Target, a transcriptional regulator from the bacterial candidate phyla (possibly one domain of it): MSEFNEFIDLTYSIKDRALLEDFLIGITTPKERLELVQRIKIMKRLIAGDPQQQIASDLGVGIATITRGSKELSQGRFKVLKELA

Starting antibody Fv: VH: DVQLQESGPSLVKPSQTLSLTCSVTGDSVSSGRWSWIRKFPGNRLEYMGFVFDGGYTGYNPSLKSRISITRDTSKNQYYLDLNSVTTEDTATYYCANGIPGYWGQGTLVTVSA VL: DIVLTQSPATLSVTPGNSVSLSCRASQSISDFLHWYQQKSHESPRLLIKYASISVSGIPSRFSGSGSGTDFTLSINSVETEDFGMYFCQQNSRGPWTFGGGTKLEIK

The two are predicted to dock like this:
């Protein structure tokens, strides 16, 4: 976790959108970026109140991925997504 | 299937609080997204706000100082309170669930002296 | 706020013909766009969710397409029961917003 805090601090310090995009593209693979985007879509559907089985079917993902997202949401994570929803 | 029904006054005087009730059958209001939406004369729809799992609420910023959405899980109802209304709050008010995929029938509320 | 612009405002059509209704978002909303029909004195009825997914019980002549900022609702062979208002709505980012509507009327 302490090394993860370094990632958080560096990312937070980047206030220019173009530099942030360059940094995030540089440290991720195309596959990892698709997975990040899909995780955000899953959370948005959960916050919209969509049934979990329907989310899994529509997005072609395993139910365990949806259930994990729902558990994180119930534990108070994703405050920013709830505020933007 | 989820069914929603609005109830409350059809006429409210300016400066008063508009209070509406949504009665729900077919699902529990303790889980899911339960919202209020209004349609103004002239066919403009406005998403007013919602209550969600754990009692989390979200409100349209245009209404944030005036709106409150609450629920009572024992009665399976949720509520809209809109303070300090003006004639510009005259609209058909809907309760709704989800995206929303389920809507109540709507209730016209007129704000007039 | 994400603004949804619907065009045209009014669309006159002879039953049996096909039409397309447009919704444009002020910024990308991916596929988080939904289509509703509302007839006089009725509640809105969800037709298409997530840009292109058909809702159970909706006639197959309704279909949706698009992603990002440009979305289309298509009605193949319009029937007289299809006349009314059509709205798009986004749930990508709060506050959730609706388009201004397209009125579909008999020509």
């Amino acid at each position: 976790m302490s090394e993860f805090n370094e990632f958080i601090d560096l990312t937070y310090s980047i206030k220019d959108r173009a530099l942030l995009e360059d940094f995030l593209i540089g440290i991720t693979t195309p596959k990892e970026r698709l997975e990040l985007v899909q995780r955000i879509k899953i959370m948005k559907r959960l916050i919209a109140g969509d049934p979990q089985q329907q989310i899994a079917s529509d997005l072609g993902v395993g139910i365990a991925t949806i259930t994990r997202g729902s558990k994180e949401l119930s534990q108070g994570r994703f405050k920013v997504l709830k505020e933007l929803a | 299937d989820v069914q929603l029904q609005e109830s409350g006054p059809s006429l409210v005087k300016p400066s008063q609080t508009l209070s509406l009730t949504c009665s729900v059958t077919g699902d529990s209001v303790s889980s899911g997204r339960w919202s209020w939406i209004r349609k103004f004369p002239g066919n403009r729809l406005e998403y007013m706000g919602f209550v969600f799992d754990g009692g989390y609420t979200g409100y349209n910023p245009s209404l944030k100082s005036r709106i409150s959405i609450t629920r009572d899980t024992s009665k399976n109802q949720y509520y809209l309170d809109l303070n300090s209304v003006t004639t510009e709050d005259t609209a058909t008010y809907y309760c709704a669930n989800g995206i929303p995929g389920y809507w109540g029938q709507g209730t016209l509320v007129t704000v007039s002296a | 706020d994400i603004v949804l612009t619907q065009s045209p405002a009014t669309l006159s059509v002879t039953p049996g013909n096909s039409v397309s209704l447009s919704c444009r978002a002020s910024q990308s909303i991916s596929d988080f766009l939904h289509w509703y029909q509302q007839k006089s004195h009725e509640s809105p009825r969800l037709l298409i969710k997530y840009a292109s997914i058909s809702v159970s019980g909706i006639p197959s002549r309704f279909s949706g397409s698009g992603s990002g900022t440009d979305f289309t609702l298509s009605i193949n062979s319009v029937e007289t029961e299809d006349f009314g208002m059509y709205f798009c709505q986004q749930n990508s980012r709060g506050p959730w917003t609706f388009g201004g509507g397209t009125k579909l009327e008999i020509k």

Binder residues are marked HC (heavy chain) or LC (light chain), and all others belong to the target. Numbering is sequential along each chain.

The site combines helical residues, including Lys41, Lys44 to Ala48, Leu73, Lys82 and Leu84, with a loop at Gly49 and Asp50. At the start, HC Arg33 hydrogen-bonds to the Ile47 backbone, HC Phe52 rests on Ile47 and Leu73, and HC Tyr56 lies against Lys82. LC Phe32 covers Lys41 and Lys44, LC Tyr50 meets Arg45 and Asp50, and the LC CDR3 loop reaches Lys44, Ala48, Leu84 and Ala85.

All structures and outcomes here are computed predictions, untested by experiment. Each mutant is built on and compared with the current lead, initially the starting Fv.

## Mutant 1

What does HC p.Tyr56Asp + HC p.Gly98Asn + HC p.Ile99Thr + LC p.Ser92Asn do?

Prediction: The effect is positive, and this becomes the current lead. In CDR2, HC Asp56 trades tyrosine's hydrogen bonds to the Lys82 and Glu83 backbone for a salt bridge with Lys82. In CDR3, HC Asn98 packs against Gly49 and hydrogen-bonds to its backbone, where glycine only grazed Ala48. HC Thr99 stays peripheral, and LC Asn92 preserves the bonds to Lys44. The new polar contacts plausibly help, though neither is tested alone.

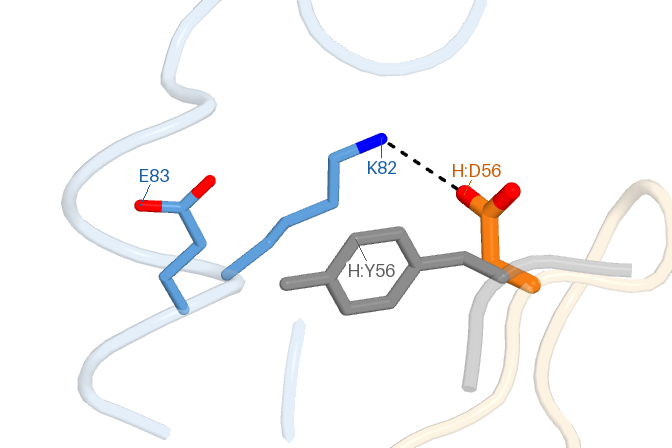
HC p.Tyr56Asp beside Lys82 and Glu83, with the old side chain gray, the new one orange and target residues blue. Dashes in these pictures mark polar contacts in a single prediction; the description keeps to bonds found in a majority of the models.

## Mutant 2

How does HC p.Asp56Gln + HC p.Asn98Val + HC p.Pro100Asp fare?

Prediction: Its effect is negative. Neutral HC Gln56 loses the Lys82 salt bridge, and HC Val98, with no polar side chain, loses Gly49. HC Asp100 brushes Pro51 and LC Phe32 gains packing on Arg45, apparently too little compensation.

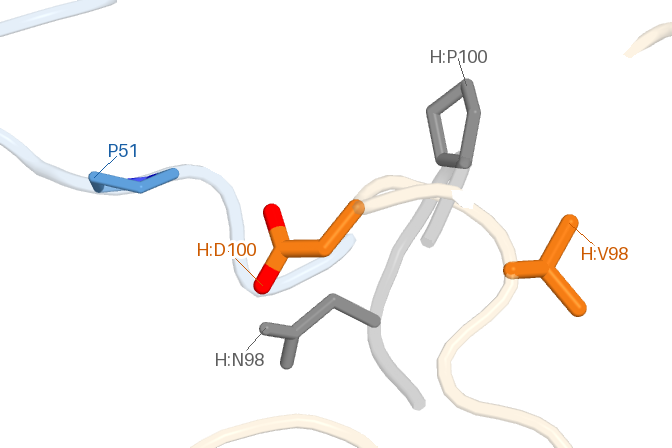
HC p.Asn98Val + HC p.Pro100Asp near Pro51, with the old binder overlaid on the new pose.

## Mutant 3

What follows from HC p.Asp53Glu + HC p.Gly54Asp + HC p.Gly101Ala?

Prediction: A positive effect makes this the current lead. HC Asp54 turns a non-contacting CDR2 position into a second salt bridge with Lys82, and HC Phe52 extends its packing to Leu46. HC positions 53 and 101 have no steady target contact before or after. Flanking the lysine with two acids is a likely source of the gain.

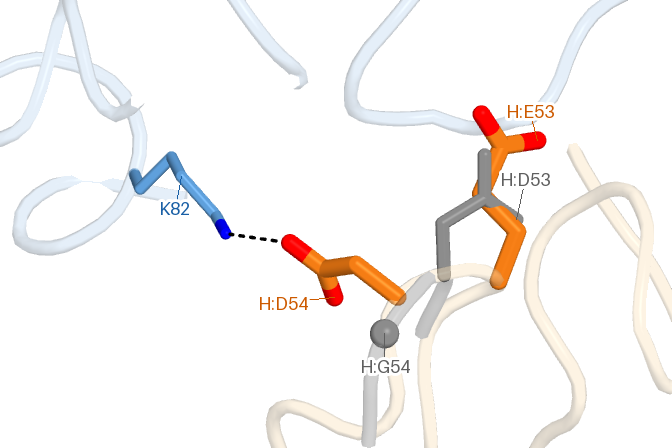
HC p.Gly54Asp + HC p.Asp53Glu, shown with Lys82.

## Mutant 4

What about HC p.Asp56Ala + LC p.Tyr50Arg + LC p.Asn92Leu?

Prediction: The effect is strongly negative, and the model cannot place the binder reliably. HC Ala56 cannot form a salt bridge with Lys82, nor can the LC Leu92 side chain hydrogen-bond to Lys44. In CDR2, LC Arg50 would put positive charge where tyrosine lay against Arg45, possibly causing repulsion.

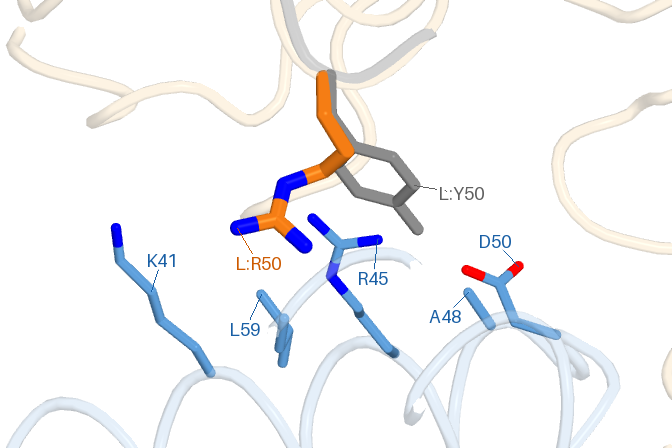
LC p.Tyr50Arg overlaid on the earlier pose, near Lys41, Arg45 and Asp50.

## Mutant 5

Where does LC p.Phe32Ala + LC p.Tyr50Phe + LC p.Arg93Lys lead?

Prediction: To a strongly negative effect, with no dependable pose. LC Ala32 lacks the CDR1 ring that covered Lys41 and Lys44, and LC Phe50 lacks the hydroxyl suited to bonding with Asp50. Either loss could matter more than replacing LC Arg93, which only skimmed Leu84.

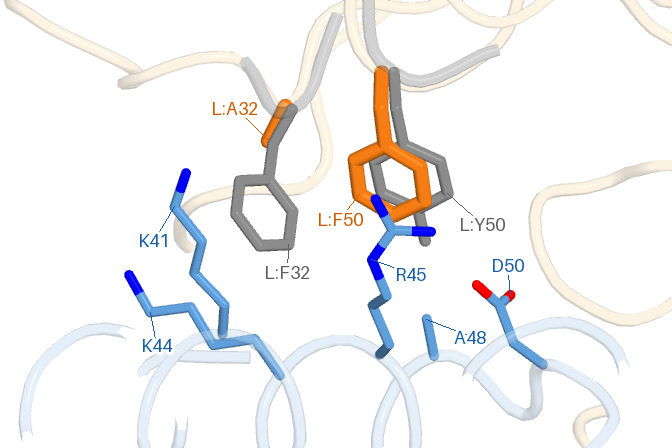
LC p.Tyr50Phe + LC p.Phe32Ala overlaid on the earlier pose, near Lys41, Lys44, Arg45 and Asp50.

## Mutant 6

What comes of HC p.Phe52Leu + HC p.Asn98Gly + LC p.Ile53Phe + LC p.Arg93Asn?

Prediction: The effect is sharply negative. HC Phe52 nestled against Leu46, Ile47 and Leu73, whereas leucine just grazes Ile47 and Lys82, suggesting that greasiness without the ring's reach is insufficient. HC Gly98 also gives up the Gly49 bond. Both LC positions keep their contacts, 53 with Asp58 and 93 faintly with Leu84.

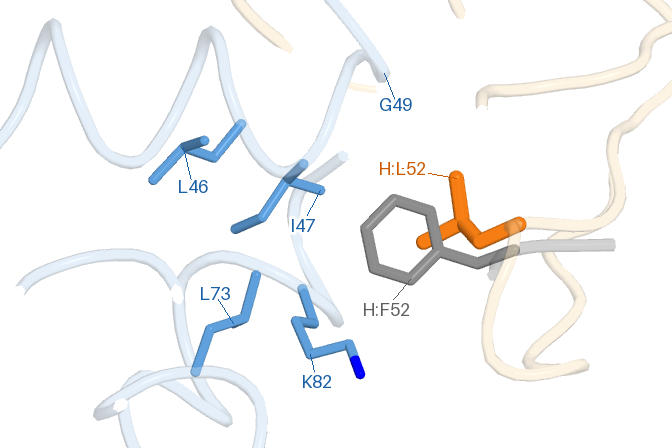
HC p.Phe52Leu among Leu46, Ile47, Leu73 and Lys82.

## Mutant 7

How does HC p.Phe50Tyr + HC p.Phe52Ile + HC p.Asp54Asn + LC p.Tyr50Trp compare?

Prediction: The effect is heavily negative, leaving the pose uncertain. HC Ile52 removes the ring from the hydrophobic patch, HC Asn54 removes a charge facing Lys82, and LC Trp50 adds bulk beside Arg45 and Asp50. HC Phe50 had only brushed Ala85. The blame cannot be apportioned.

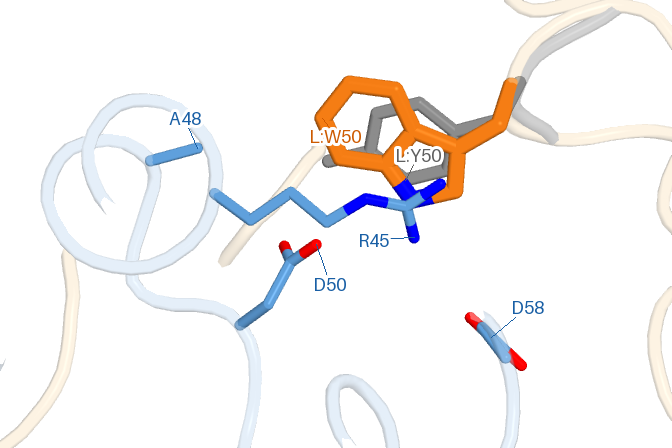
LC p.Tyr50Trp overlaid on the earlier pose, near Arg45, Ala48 and Asp50.

## Mutant 8

What does HC p.Ser31Lys + HC p.Glu53Asp + HC p.Asn98Gly + HC p.Thr99Ile bring?

Prediction: A negative effect. HC positions 31 and 53 still make no steady contact, and HC 99 stays marginal. The visible losses, and likely causes, are the HC Asn98 bond to Gly49 and the packing of HC Phe52 against Leu46.

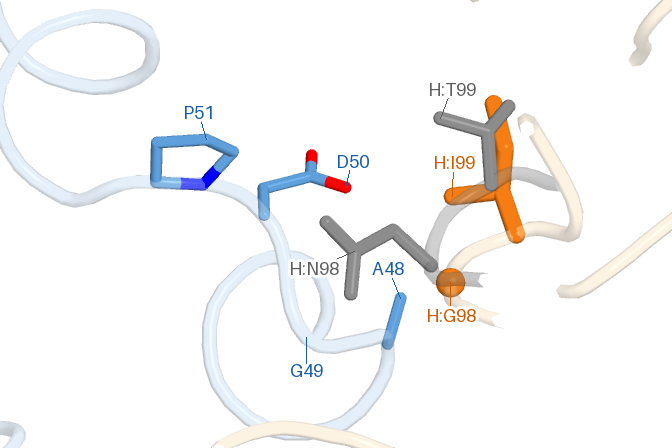
HC p.Asn98Gly + HC p.Thr99Ile beside Ala48, Gly49 and Asp50.

## Mutant 9

What happens with HC p.Asp54Gln + HC p.Asn98Thr + LC p.Asp31Lys + LC p.Lys49Asn?

Prediction: The effect is strongly negative, and no trustworthy complex emerges. The swaps remove the binder's side of three salt bridges: HC Asp54 with Lys82, LC Asp31 with Lys41, and framework LC Lys49 with Asp58. LC Lys31 may even repel Lys41, while HC Thr98 may be too short to bond with Gly49.

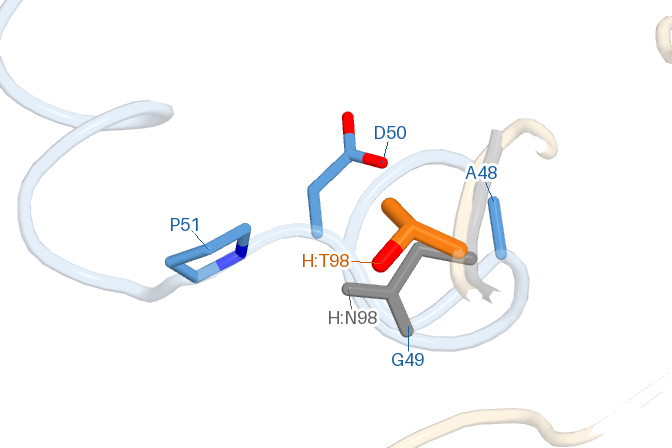
HC p.Asn98Thr overlaid on the earlier pose, beside Ala48, Gly49 and Asp50.

## Mutant 10

And HC p.Phe52Leu + HC p.Asp56Tyr + HC p.Asn98Gly + LC p.Arg93Gln?

Prediction: Here the effect is steeply negative. HC Leu52 again makes only glancing contact, HC Tyr56 leans on Lys82 without pairing its charge, and HC Gly98 loses Gly49. LC 93 remains peripheral. The binder shifts and LC Tyr50 stops packing against Asp50, so the disturbance spans both chains.

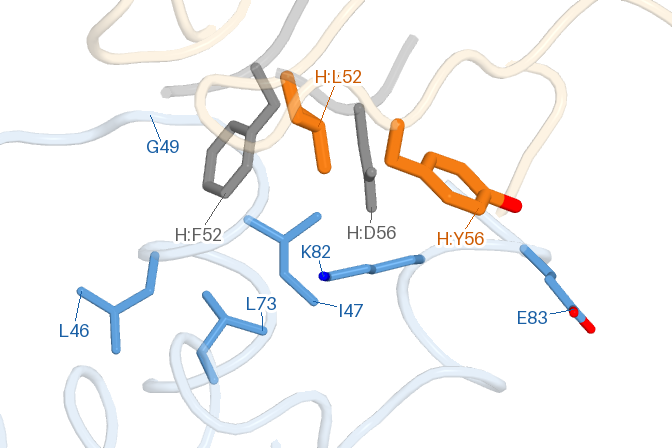
HC p.Phe52Leu + HC p.Asp56Tyr with Leu46, Ile47, Leu73 and Lys82.

## Mutant 11

How does HC p.Phe52His + HC p.Asp56Tyr + HC p.Asn98Gly turn out?

Prediction: The effect is strongly negative. HC His52 hydrogen-bonds to the Ile47 backbone but gives up the three-residue hydrophobic packing, so a polar ring seems a poor substitute. The other swaps again cost a Lys82 salt bridge and the Gly49 bond.

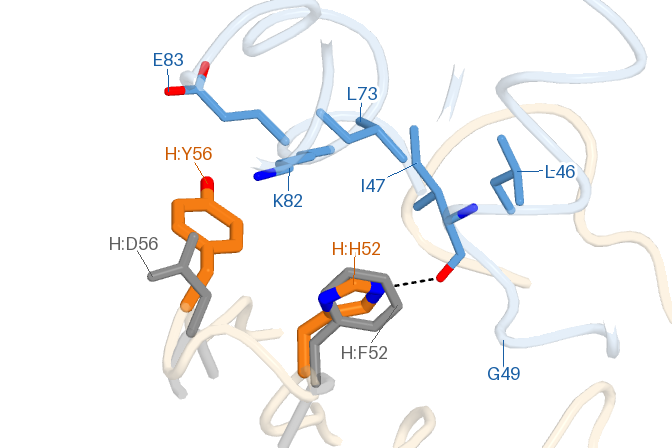
HC p.Phe52His + HC p.Asp56Tyr with Leu46, Ile47, Leu73 and Lys82.

## Mutant 12

What results from HC p.Phe52Ser + HC p.Asp54Gly + HC p.Thr99Gln + LC p.Tyr50Trp?

Prediction: A large negative effect. Small HC Ser52 and HC Gly54 make no steady contact, abandoning the hydrophobic patch and one Lys82 salt bridge. Unchanged HC Arg33 loses its bond to Ile47, and HC 99 stays marginal. LC Trp50 still packs against Arg45 and Asp50 but lacks tyrosine's hydrogen bond.

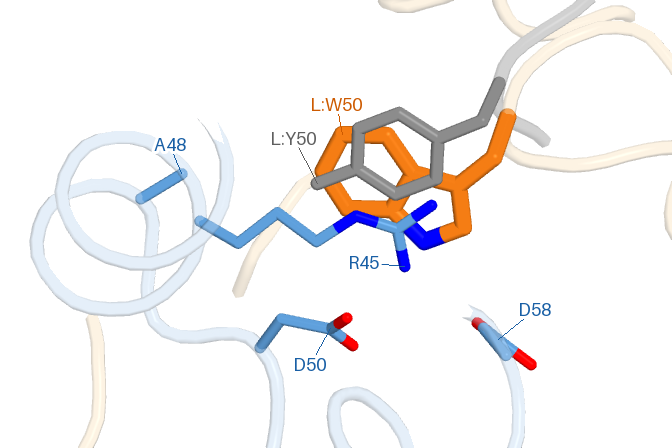
LC p.Tyr50Trp beside Arg45, Ala48, Asp50 and Asp58.

## Mutant 13

What is the effect of HC p.Phe52Trp + HC p.Asn98Asp + LC p.Ser30His + LC p.Asn92Phe?

Prediction: It is strongly negative, with no reliable placement. HC Trp52 may be too bulky for the patch. Unlike asparagine, HC Asp98 cannot donate a side-chain hydrogen bond near Gly49, and the LC Phe92 ring cannot accept an ordinary one from Lys44. LC Ser30 had only grazed Lys41.

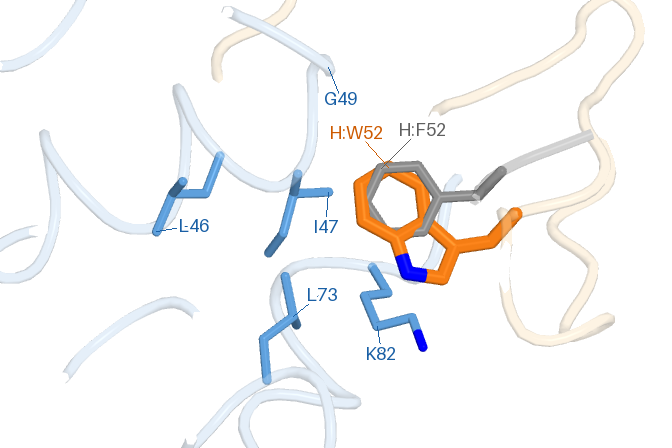
HC p.Phe52Trp among Leu46, Ile47, Leu73 and Lys82.

## Mutant 14

How does LC p.Phe32Val + LC p.Tyr50Gln + LC p.Gly94Leu + LC p.Trp96Ile perform?

Prediction: The effect is severely negative, and the pose is unresolved. Three rings disappear, from contacts with Lys41 and Lys44, with Arg45 and Asp50, and with Ala48. LC Leu94 also adds bulk where glycine bonded backbone to backbone with Leu84, perhaps obstructing that close approach.

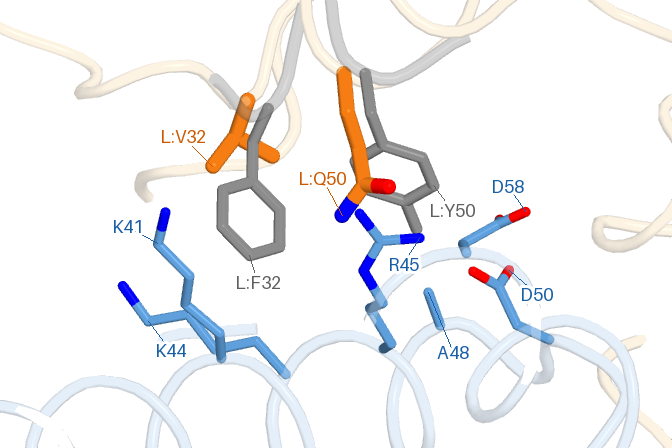
LC p.Tyr50Gln + LC p.Phe32Val overlaid on the earlier pose, near Lys41, Lys44, Arg45 and Asp50.

## Mutant 15

What about HC p.Arg33Tyr + HC p.Asp56Glu + LC p.Lys49Thr?

Prediction: The model gives a strongly negative effect and no convincing pose. In CDR1, HC Arg33 bonded to the Ile47 backbone and packed against Ala48, a fit that rigid tyrosine may not reproduce. LC Thr49 cannot pair its charge with Asp58, being neutral. HC Glu56 stays acidic, so it may be a bystander.

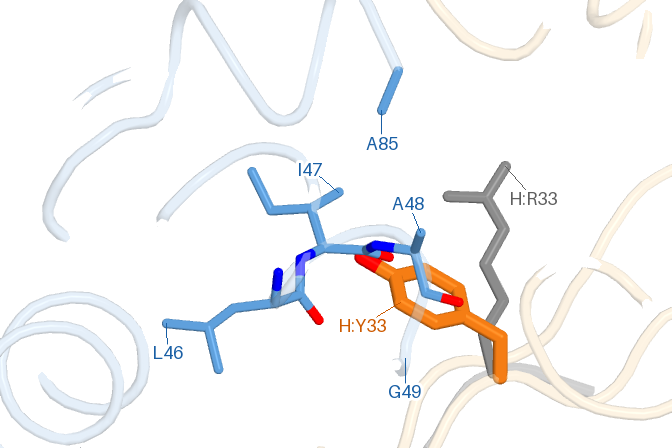
HC p.Arg33Tyr overlaid on the earlier pose, near Ile47, Ala48 and Gly49.

## Mutant 16

What follows from HC p.Gly32Gln + HC p.Phe50Trp + LC p.Asp31Gln + LC p.Tyr50Trp?

Prediction: The effect is deeply negative, and the binder's position is uncertain. LC Gln31 removes the charge paired with Lys41, and LC Trp50 removes the hydroxyl near Asp50. The HC swaps enlarge residues that only brushed Gly49 and Ala85, so crowding is also possible.

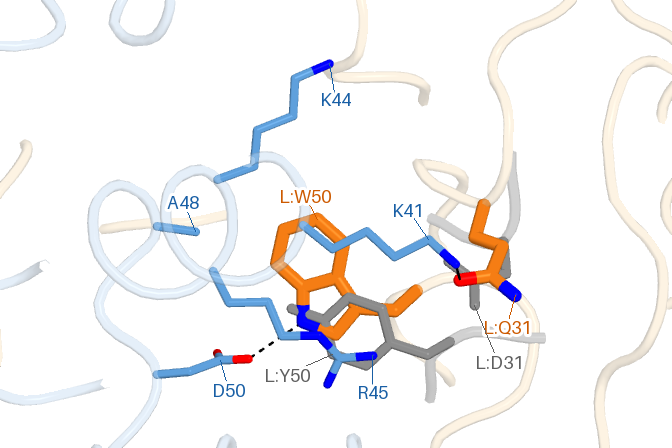
LC p.Tyr50Trp + LC p.Asp31Gln near Lys41, Arg45 and Asp50.

## Mutant 17

How does HC p.Glu53Ser + HC p.Asn98Gly + LC p.Arg93Gln fare?

Prediction: The effect is negative. HC 53 still lacks steady contact, and LC Gln93 merely skims Leu84 and Ala85. As in mutant 8, the Gly49 bond and the HC Phe52 contact with Leu46 vanish. Both mutants alter HC 53 as well as HC 98, so an indirect role for HC Glu53 remains possible.

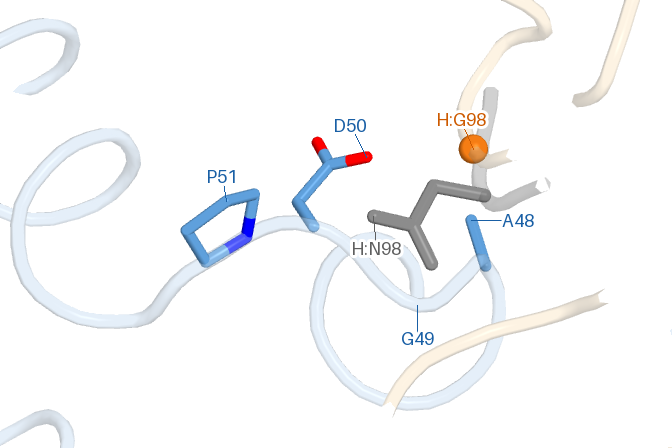
HC p.Asn98Gly beside Ala48, Gly49 and Asp50.

## Mutant 18

What does LC p.Phe32Leu + LC p.Tyr50Leu + LC p.Gly94His do?

Prediction: It has a strongly negative effect, with no credible pose. The leucines lack the flat faces that lay against Lys41, Lys44 and Arg45, and offer no side-chain hydrogen bond to Asp50. LC His94 may crowd the backbone contact with Leu84.

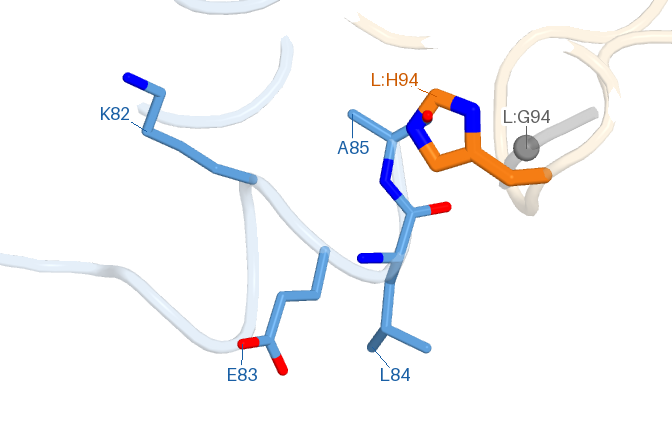
LC p.Gly94His overlaid on the earlier pose, near Lys82, Leu84 and Ala85.

## The resulting design

The best design is mutant 3, which also carries the swaps of mutant 1. It is predicted to be far better than the start, with a confidently modelled interface.

Final sequence: VH: DVQLQESGPSLVKPSQTLSLTCSVTGDSVSSGRWSWIRKFPGNRLEYMGFVFEDGDTGYNPSLKSRISITRDTSKNQYYLDLNSVTTEDTATYYCANNTPAYWGQGTLVTVSA VL: DIVLTQSPATLSVTPGNSVSLSCRASQSISDFLHWYQQKSHESPRLLIKYASISVSGIPSRFSGSGSGTDFTLSINSVETEDFGMYFCQQNNRGPWTFGGGTKLEIK

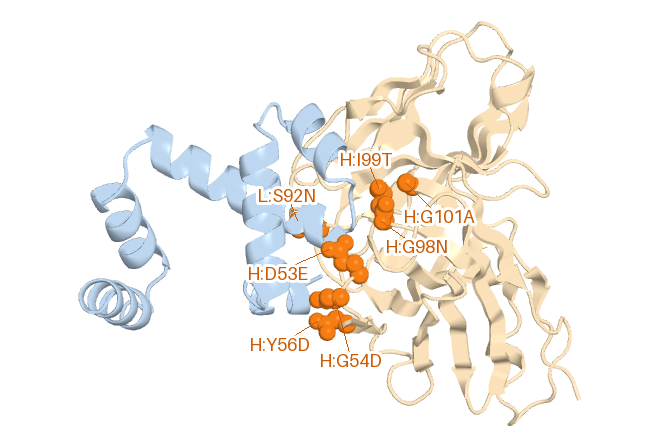
The whole final complex, target pale blue and binder pale orange, with side chains that differ from the start as orange spheres.

## What this target wants

The predictions favor matched charges: HC Asp54 and HC Asp56 around Lys82, LC Asp31 at Lys41, and LC Lys49 at Asp58, where LC Ile53 also packs. They favor aromatic packing from HC Phe52 on Leu46, Ile47 and Leu73, LC Phe32 on Lys41 and Lys44, LC Trp96 on Ala48, and LC Tyr50 on Arg45, with a hydrogen bond to Asp50. The target's backbone is met by polar HC Arg33 at Ile47 and HC Asn98 at Gly49, and by tiny LC Gly94 at Leu84. LC Asn92 supplies a polar partner for Lys44.

The predictions disfavor neutralizing or reversing the paired charges, dropping HC Asn98, adding bulk at LC 94 and replacing the contact rings, even with other aromatics. Every mutant altering HC Phe52 or LC Tyr50 is predicted to be far worse. Because swaps always come in groups, each single-position preference remains an inference.